# Design review: a nanobody against a Pontibacillus sigma-70 family RNA polymerase sigma factor

Target sequence: MKKKRSLDDYYEAYAQDVYRYLLFLSKDVETVKDCLQETFFRAYLHVEELSDEKVKPWLFRVARNVWIDYKRKNSRVHPYDGIFDQEDTKALLPIDALLVKERLQTTLTHIEQLSDQQKQAIVLVGIHELSQAEAASVLGISPGHLRIVLFRARKALRQKEREIEDG

Starting nanobody (VHH) sequence: EVQLVESGGGVVQPGGSLRLSCVASRINFANAFMAWYRQTPGNQRDWLATIDDDGNTKYADSVKGRFTVSRDNAKNTVYLQMNSLRPEDTALYYCRDLINGYWGQGTLVTVSS

In silico complex, binder last:
Amino acid sequence: MKKKRSLDDYYEAYAQDVYRYLLFLSKDVETVKDCLQETFFRAYLHVEELSDEKVKPWLFRVARNVWIDYKRKNSRVHPYDGIFDQEDTKALLPIDALLVKERLQTTLTHIEQLSDQQKQAIVLVGIHELSQAEAASVLGISPGHLRIVLFRARKALRQKEREIEDG
Amino acid sequence: EVQLVESGGGVVQPGGSLRLSCVASRINFANAFMAWYRQTPGNQRDWLATIDDDGNTKYADSVKGRFTVSRDNAKNTVYLQMNSLRPEDTALYYCRDLINGYWGQGTLVTVSS
């Protein structure tokens, strides 16, 4: 029988990736922390009810919806107290945070010139390593459509002075 | 406004069968993860089954082999086929959208002789 992963296991595995995705969407660390807590609170409610292989794409879809809701209703009182934090969520160690931030900012500068859909596709597939089918599901488009979006995004990035490590 | 409307509850004898339906409106149902829960008086809601956007299913041990969840995306409907019903299956049954957190109103199932 396969070992059942706990919420702590999923938080450890995915909290950093979800944080980075939310930071891409929001650009505001305090909003990202609020949305991250809400995302994993909803995950707490459902972790036992999902197949292991579907938890990651489900988390990203929930995170996106949480951010959309937050953006629309930022003046409302939230229904949750933000009660789950099984691991002290650290974005990164101080020195690693600086180095990753500089590298991320360079990549984001080049990505920022892409359309919103292209940006999200690159981030989900390239940085968070979702399959194209998983990323298509998060974005609510067909896998065939996602392939076209990715092709155009990658072509645009190749035409700019961006730093990419080939192999 | 999102609505989930359960139906199909009723009274059935032990060993009998019942099919519940949950019709969803104003959500992207094709991409939804849908689940069924039940609640007895004085207890929290217990998860029973999930069906994801690809049609894959997962079941709680208490209902494996007796209950089957399915979906019809053309009708924005998720179903729970309940077979070999037992008195302990008596409960208020709810469907839920696991991505957005919406609940239905519930439909009552009573299993008694």

The site is mostly helical. The target's H46, E49 and L50 lie along one stretch, K54, W58, R61 and N65 along the next, and S137 comes from a distant part of the chain. The nanobody meets them with all three CDRs and with framework residues Y37 and W47. Numbering runs sequentially along each chain, without an antibody scheme.

Every structure and effect described here comes from computation, not measurement. Each design is built on and compared with the working design, the best so far, which begins as the starting nanobody.

## 1. D54E

D54E, in CDR2, is predicted to bind worse. The binder's D54 packs against the target's K54 and forms a salt bridge with it, whereas the variant has no reliable pose. Glutamate keeps the charge but adds a methylene, so the pairing probably depends on reach as well as charge.

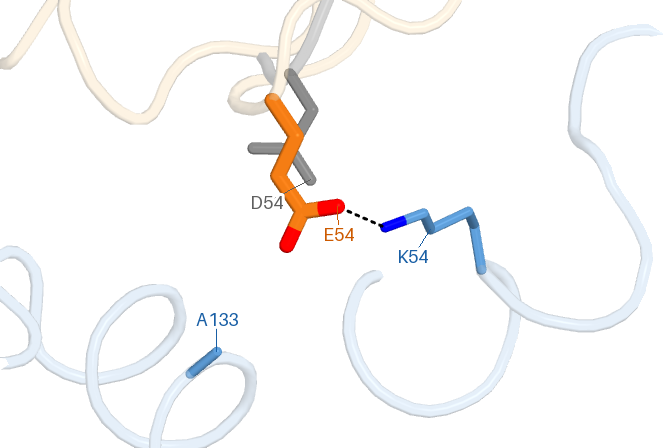
D54E beside the target's K54 and A133, with the old side chain in gray, the new one in orange and target residues in blue. The close-ups each come from a single predicted structure, whose polar contacts are dashed; the text goes by what most predictions agree on, which may be fewer bonds.

## 2. D53Q

The neighboring swap, D53Q, is predicted to weaken binding greatly. The binder's D53 makes salt bridges with the target's K54 and R61 and a hydrogen bond to S137. The variant cannot be placed with confidence, but a longer, neutral amide is plausibly a poor substitute between two positive side chains.

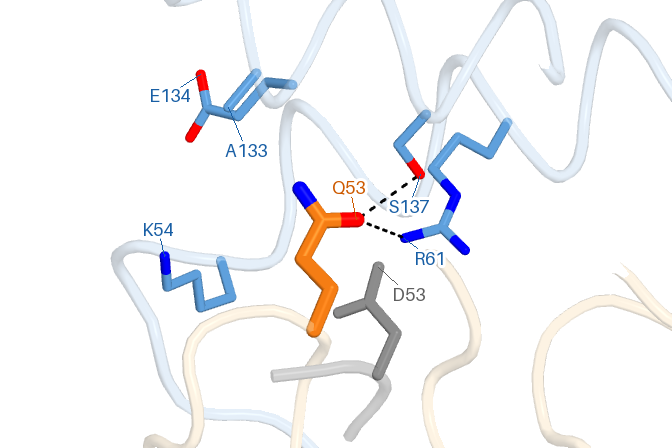
D53Q with the target's K54, R61, A133, E134 and S137.

## 3. I99P

I99P, in CDR3, is predicted to be highly damaging. The binder's I99 rests against the target's R61, and no dependable pose emerges with proline. Proline shortens the nonpolar side chain, removes the backbone NH and restricts the loop, any of which could explain the loss.

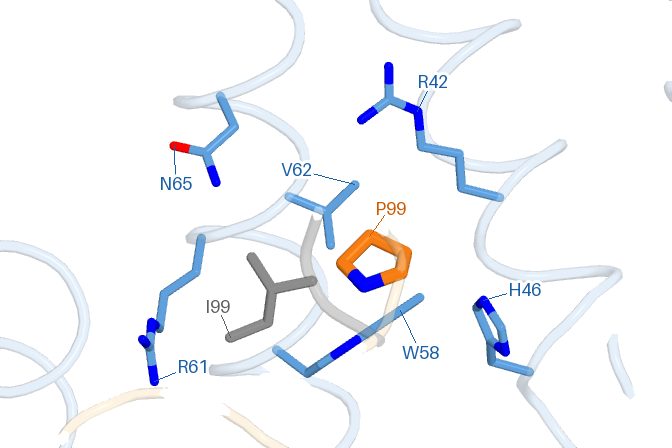
I99P laid onto the earlier design's pose, near the target's W58, R61, V62 and N65.

## 4. D54G

With D54G, the nanobody is predicted to bind far more weakly, and its placement becomes uncertain. Glycine has nothing with which to pack or pair against the target's K54. Glutamate costs less at this position, which suggests that the negative charge is valuable and aspartate presents it best.

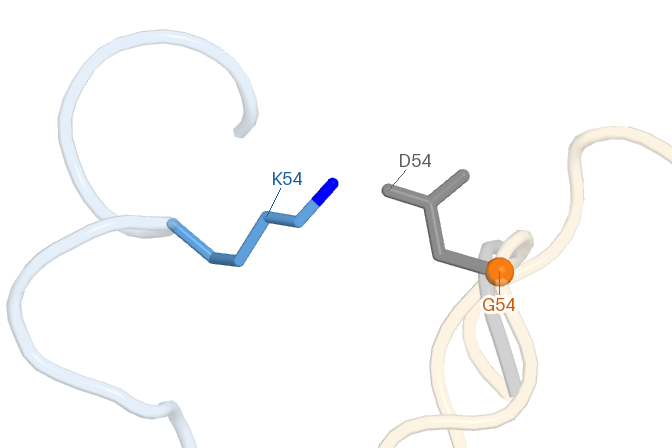
D54G laid onto the earlier design's pose, beside the target's K54.

## 5. N31S+K58E+I99D

N31S+K58E+I99D is predicted to bind much worse. Before these swaps, the binder's N31 has a backbone hydrogen bond with the target's R61, and I99 packs on the same arginine. The binder's K58 hydrogen bonds to the backbone of the target's E48 and L50 and leans on L50.

The variant's contacts are unresolved. Glutamate cannot donate hydrogen bonds as lysine does, and aspartate gives up isoleucine's nonpolar surface, but the blame cannot be assigned to one swap.

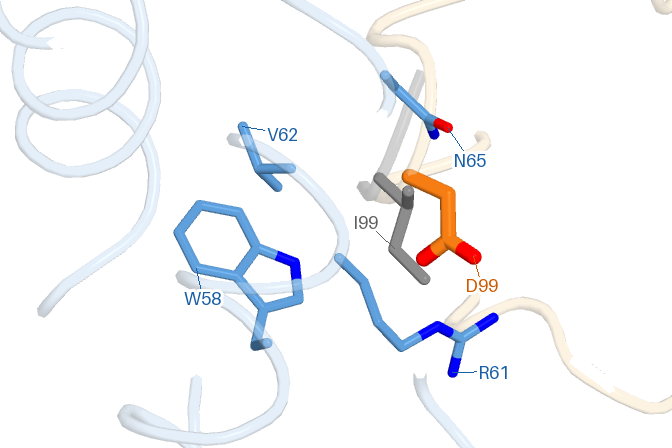
I99D laid onto the earlier design's pose, with the target's W58, R61, V62 and N65.

## 6. A32Q+N56L+I99Y

A32Q+N56L+I99Y is predicted to weaken binding sharply. The binder's A32, in CDR1, has no consistent target contact, and N56, in CDR2, only grazes the target's K54. Only I99 has a firm contact, with the target's R61. Tyrosine may be too bulky there, but with three swaps and no trustworthy pose, the cause stays open.

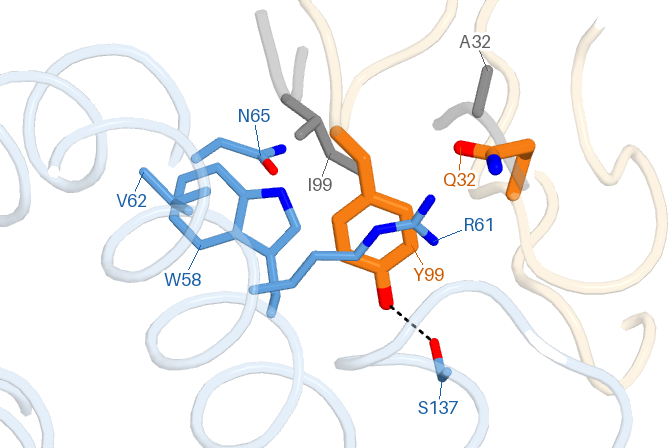
I99Y and A32Q with the target's W58, R61, V62, N65 and S137.

## 7. F33W

F33W, in CDR1, is predicted to bind far worse. The binder's F33 nestles against the target's L50, K54 and W58, which offer a largely nonpolar surface, counting the lysine's carbon chain. Tryptophan yields no convincing pose, perhaps because its fused rings are too wide for that space.

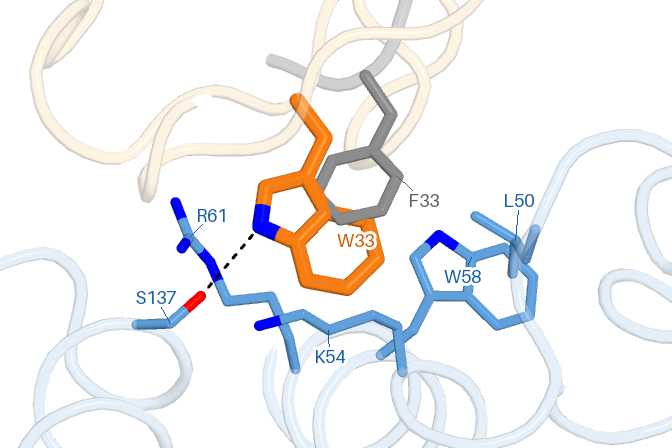
F33W among the target's L50, K54, W58, R61 and S137.

## 8. L98D

The CDR3 swap L98D is predicted to be very damaging. The binder's L98 packs on the target's H46 and hydrogen bonds through the backbone with W58. The variant's position is unclear. Aspartate could in principle keep a backbone bond, so the likelier problem is a charge where a nonpolar side chain lay against the histidine ring.

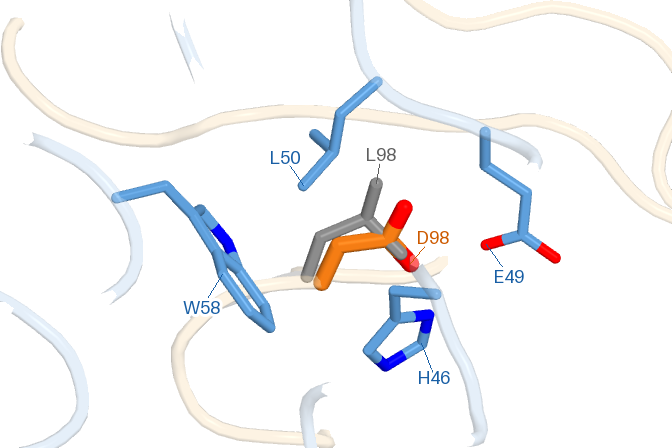
L98D laid onto the earlier design's pose, near the target's H46, E49, L50 and W58.

## 9. F33L+R96I+L98F

For F33L+R96I+L98F, binding is predicted to be much weaker, with no settled pose. The swaps alter the binder's contact with the target's L50, K54 and W58 through F33, and with H46 through R96 and L98. Isoleucine also lacks the side-chain donors with which R96 hydrogen bonds to H46. This design alone cannot separate these effects.

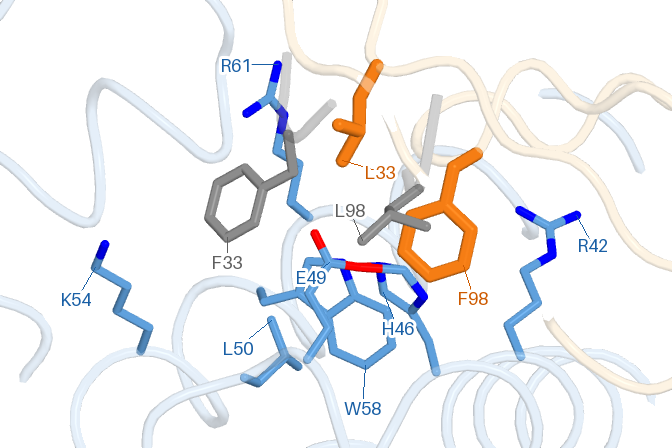
L98F and F33L with the target's R42, H46, E49, L50, K54, W58 and R61.

## 10. F33L

F33L by itself is also predicted to bind far worse, so it could account for the previous result without R96I or L98F. Again there is no reliable pose. Leucine is nonpolar but smaller and not flat. Taken with F33W, this suggests that the target's L50, K54 and W58 favor a single aromatic ring.

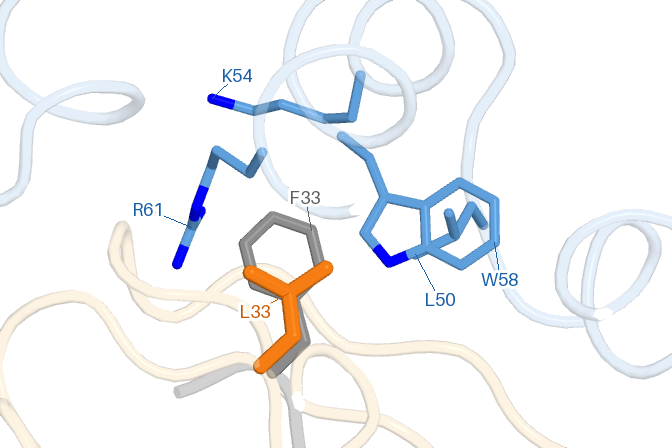
F33L against the target's L50, K54, W58 and R61.

## 11. T50G

T50G, in CDR2, is predicted to weaken binding severely. The binder's T50 hydrogen bonds to the backbone of the target's E49, a residue also held by the binder's Y37 and W47. The variant is not placed reliably. Glycine removes the hydroxyl and may loosen the strand, either of which could undo the grip on E49.

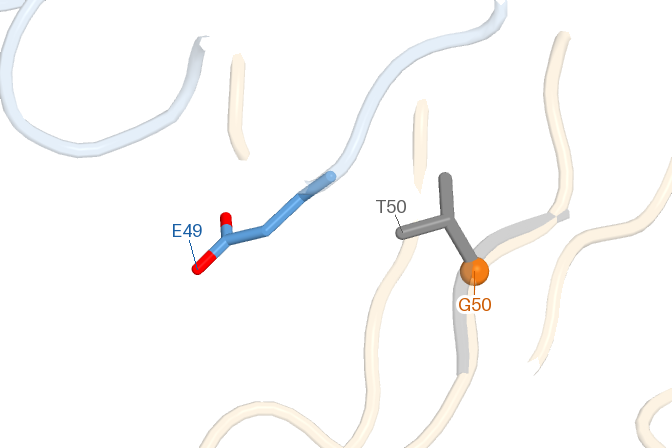
T50G laid onto the earlier design's pose, beside the target's E49.

## 12. D53G

D53G is predicted to bind more weakly, though the loss is smaller than with D53Q. Glycine removes the carboxylate that meets the target's K54, R61 and S137, and leaves the pose in doubt. Both replacements lose the charge, and glutamine may add a cost from crowding. The starting nanobody is still the working design.

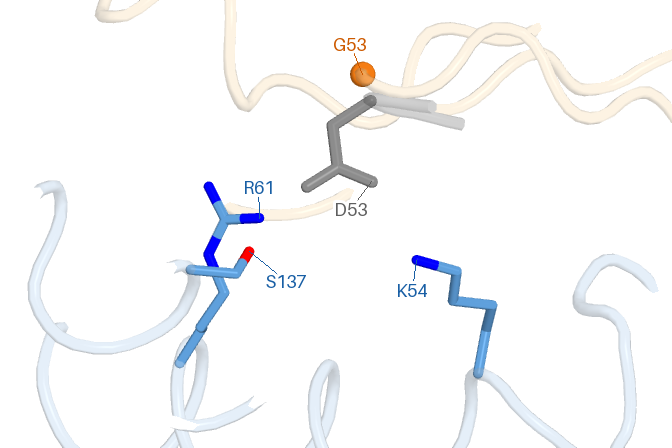
D53G laid onto the earlier design's pose, with the target's K54, R61 and S137.

## 13. G101S

G101S, in CDR3, is predicted to strengthen binding. The binder's G101 has no regular target contact, while serine brushes the target's R42 and H46. Meanwhile, the binder's R96 loses its hydrogen bond to H46. These contacts do not readily explain the gain, although serine may steady the loop. This becomes the working design.

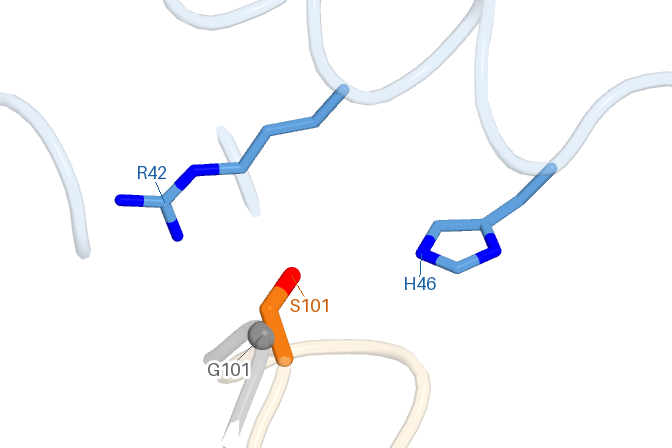
G101S next to the target's R42 and H46.

## 14. F33Y+K58R+N100T

Added to G101S, F33Y+K58R+N100T is predicted to bind more tightly. The binder's Y33 keeps the packing on the target's L50, K54 and W58, consistent with a preference for one aromatic ring.

The binder's R58 keeps the hydrogen bond to the target's E48 backbone, loses the one to L50, and packs on both L50 and S51. It also brings its positive charge close to the target's K4, a possible cost.

In CDR3, the binder's N100 hydrogen bonds to the target's N65, whereas T100 only skims R42 and N65. The neighboring I99 gains packing on N65. No swap can take the credit alone, and all three pass into the working design.

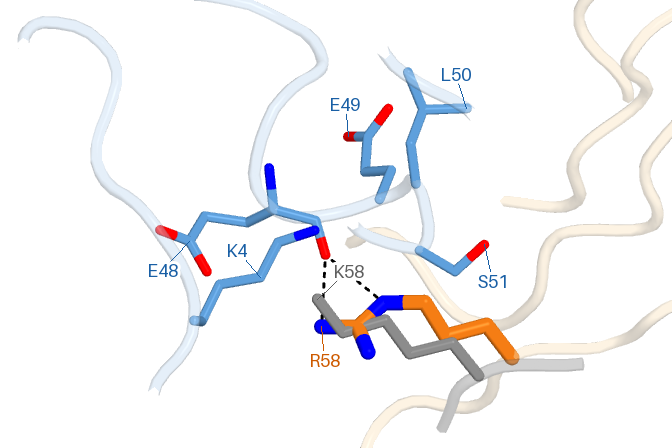
K58R with the target's K4, E48, E49, L50 and S51.

## 15. T100V

T100V is predicted to bind much more weakly. Valine resembles threonine in shape, with a methyl in place of the hydroxyl. It retains a light touch on the target's N65 but none on R42, and the binder's I99 loses both a backbone hydrogen bond to R42 and its packing on N65. A polar group at position 100, which asparagine also offers, may help hold CDR3 in place. The working design keeps T100.

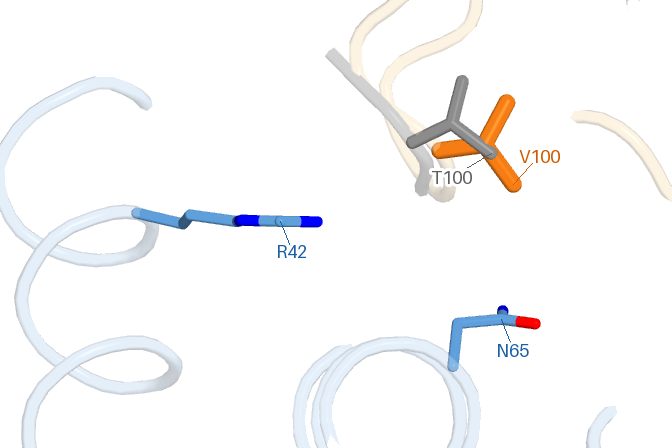
T100V near the target's R42 and N65.

## 16. N31F

The CDR1 swap N31F is predicted to be advantageous. In the working design, the binder's N31 has a backbone hydrogen bond with the target's R61 and packs on S137. F31 gives up that bond but lies across S137, G140 and I141. Covering this small, fairly nonpolar patch with a ring probably outweighs the lost bond, and the swap is kept.

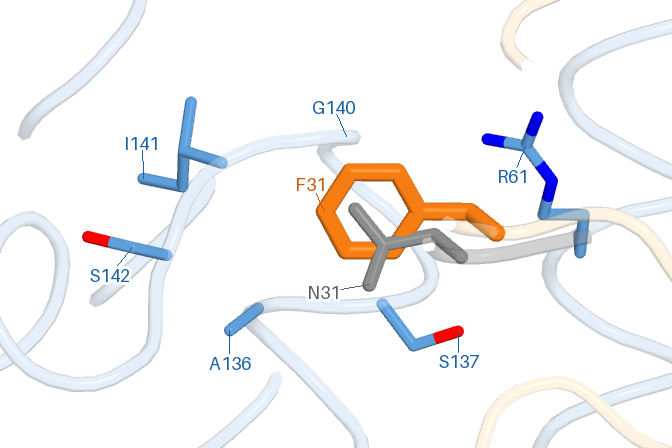
N31F with the target's R61, A136, S137, G140, I141 and S142.

## What the target wants from a binder

The best design is N31F+F33Y+K58R+N100T+G101S. It is predicted to bind far better than the starting nanobody, with moderate confidence in the modelled interface.

Final sequence: EVQLVESGGGVVQPGGSLRLSCVASRINFAFAYMAWYRQTPGNQRDWLATIDDDGNTRYADSVKGRFTVSRDNAKNTVYLQMNSLRPEDTALYYCRDLITSYWGQGTLVTVSS

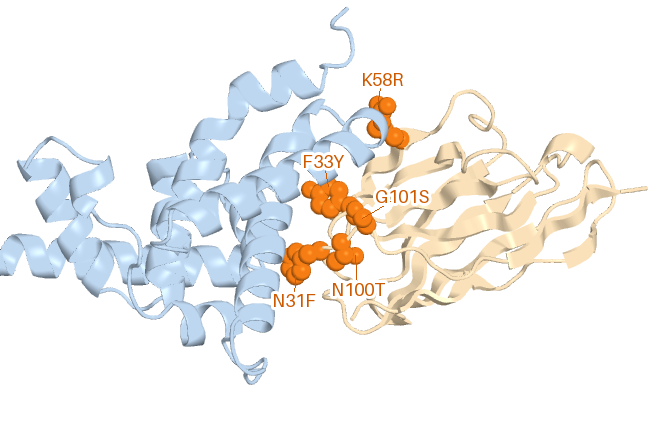
The final complex, with the target in pale blue, the binder in pale orange and the side chains that differ from the start as orange spheres.

The predictions favor two aromatic residues in CDR1: phenylalanine at 31 over the target's S137, G140 and I141, and tyrosine or phenylalanine at 33 against L50, K54 and W58. In CDR2 they favor aspartates at 53 and 54, both paired with the target's K54, and threonine at 50 bonding to the E49 backbone. The binder's Y37 and W47 also hold E49, though neither is varied. Lysine or arginine at 58 can bond to the target's E48 backbone, but arginine's separate contribution is unknown.

In CDR3, the predictions favor nonpolar side chains at 98 and 99. In the final model, L98 joins R96 against the target's H46, while I99 packs on W58, R61, V62 and N65 and bonds through its backbone to R42. Small polar residues suit the next positions: T100 seems to act indirectly, and S101 now hydrogen bonds to H46.

The predictions argue against neutral residues at binder positions 53 and 54, a longer acid at 54, tryptophan or leucine at 33, glycine at 50, aspartate at 98, proline at 99 and valine at 100.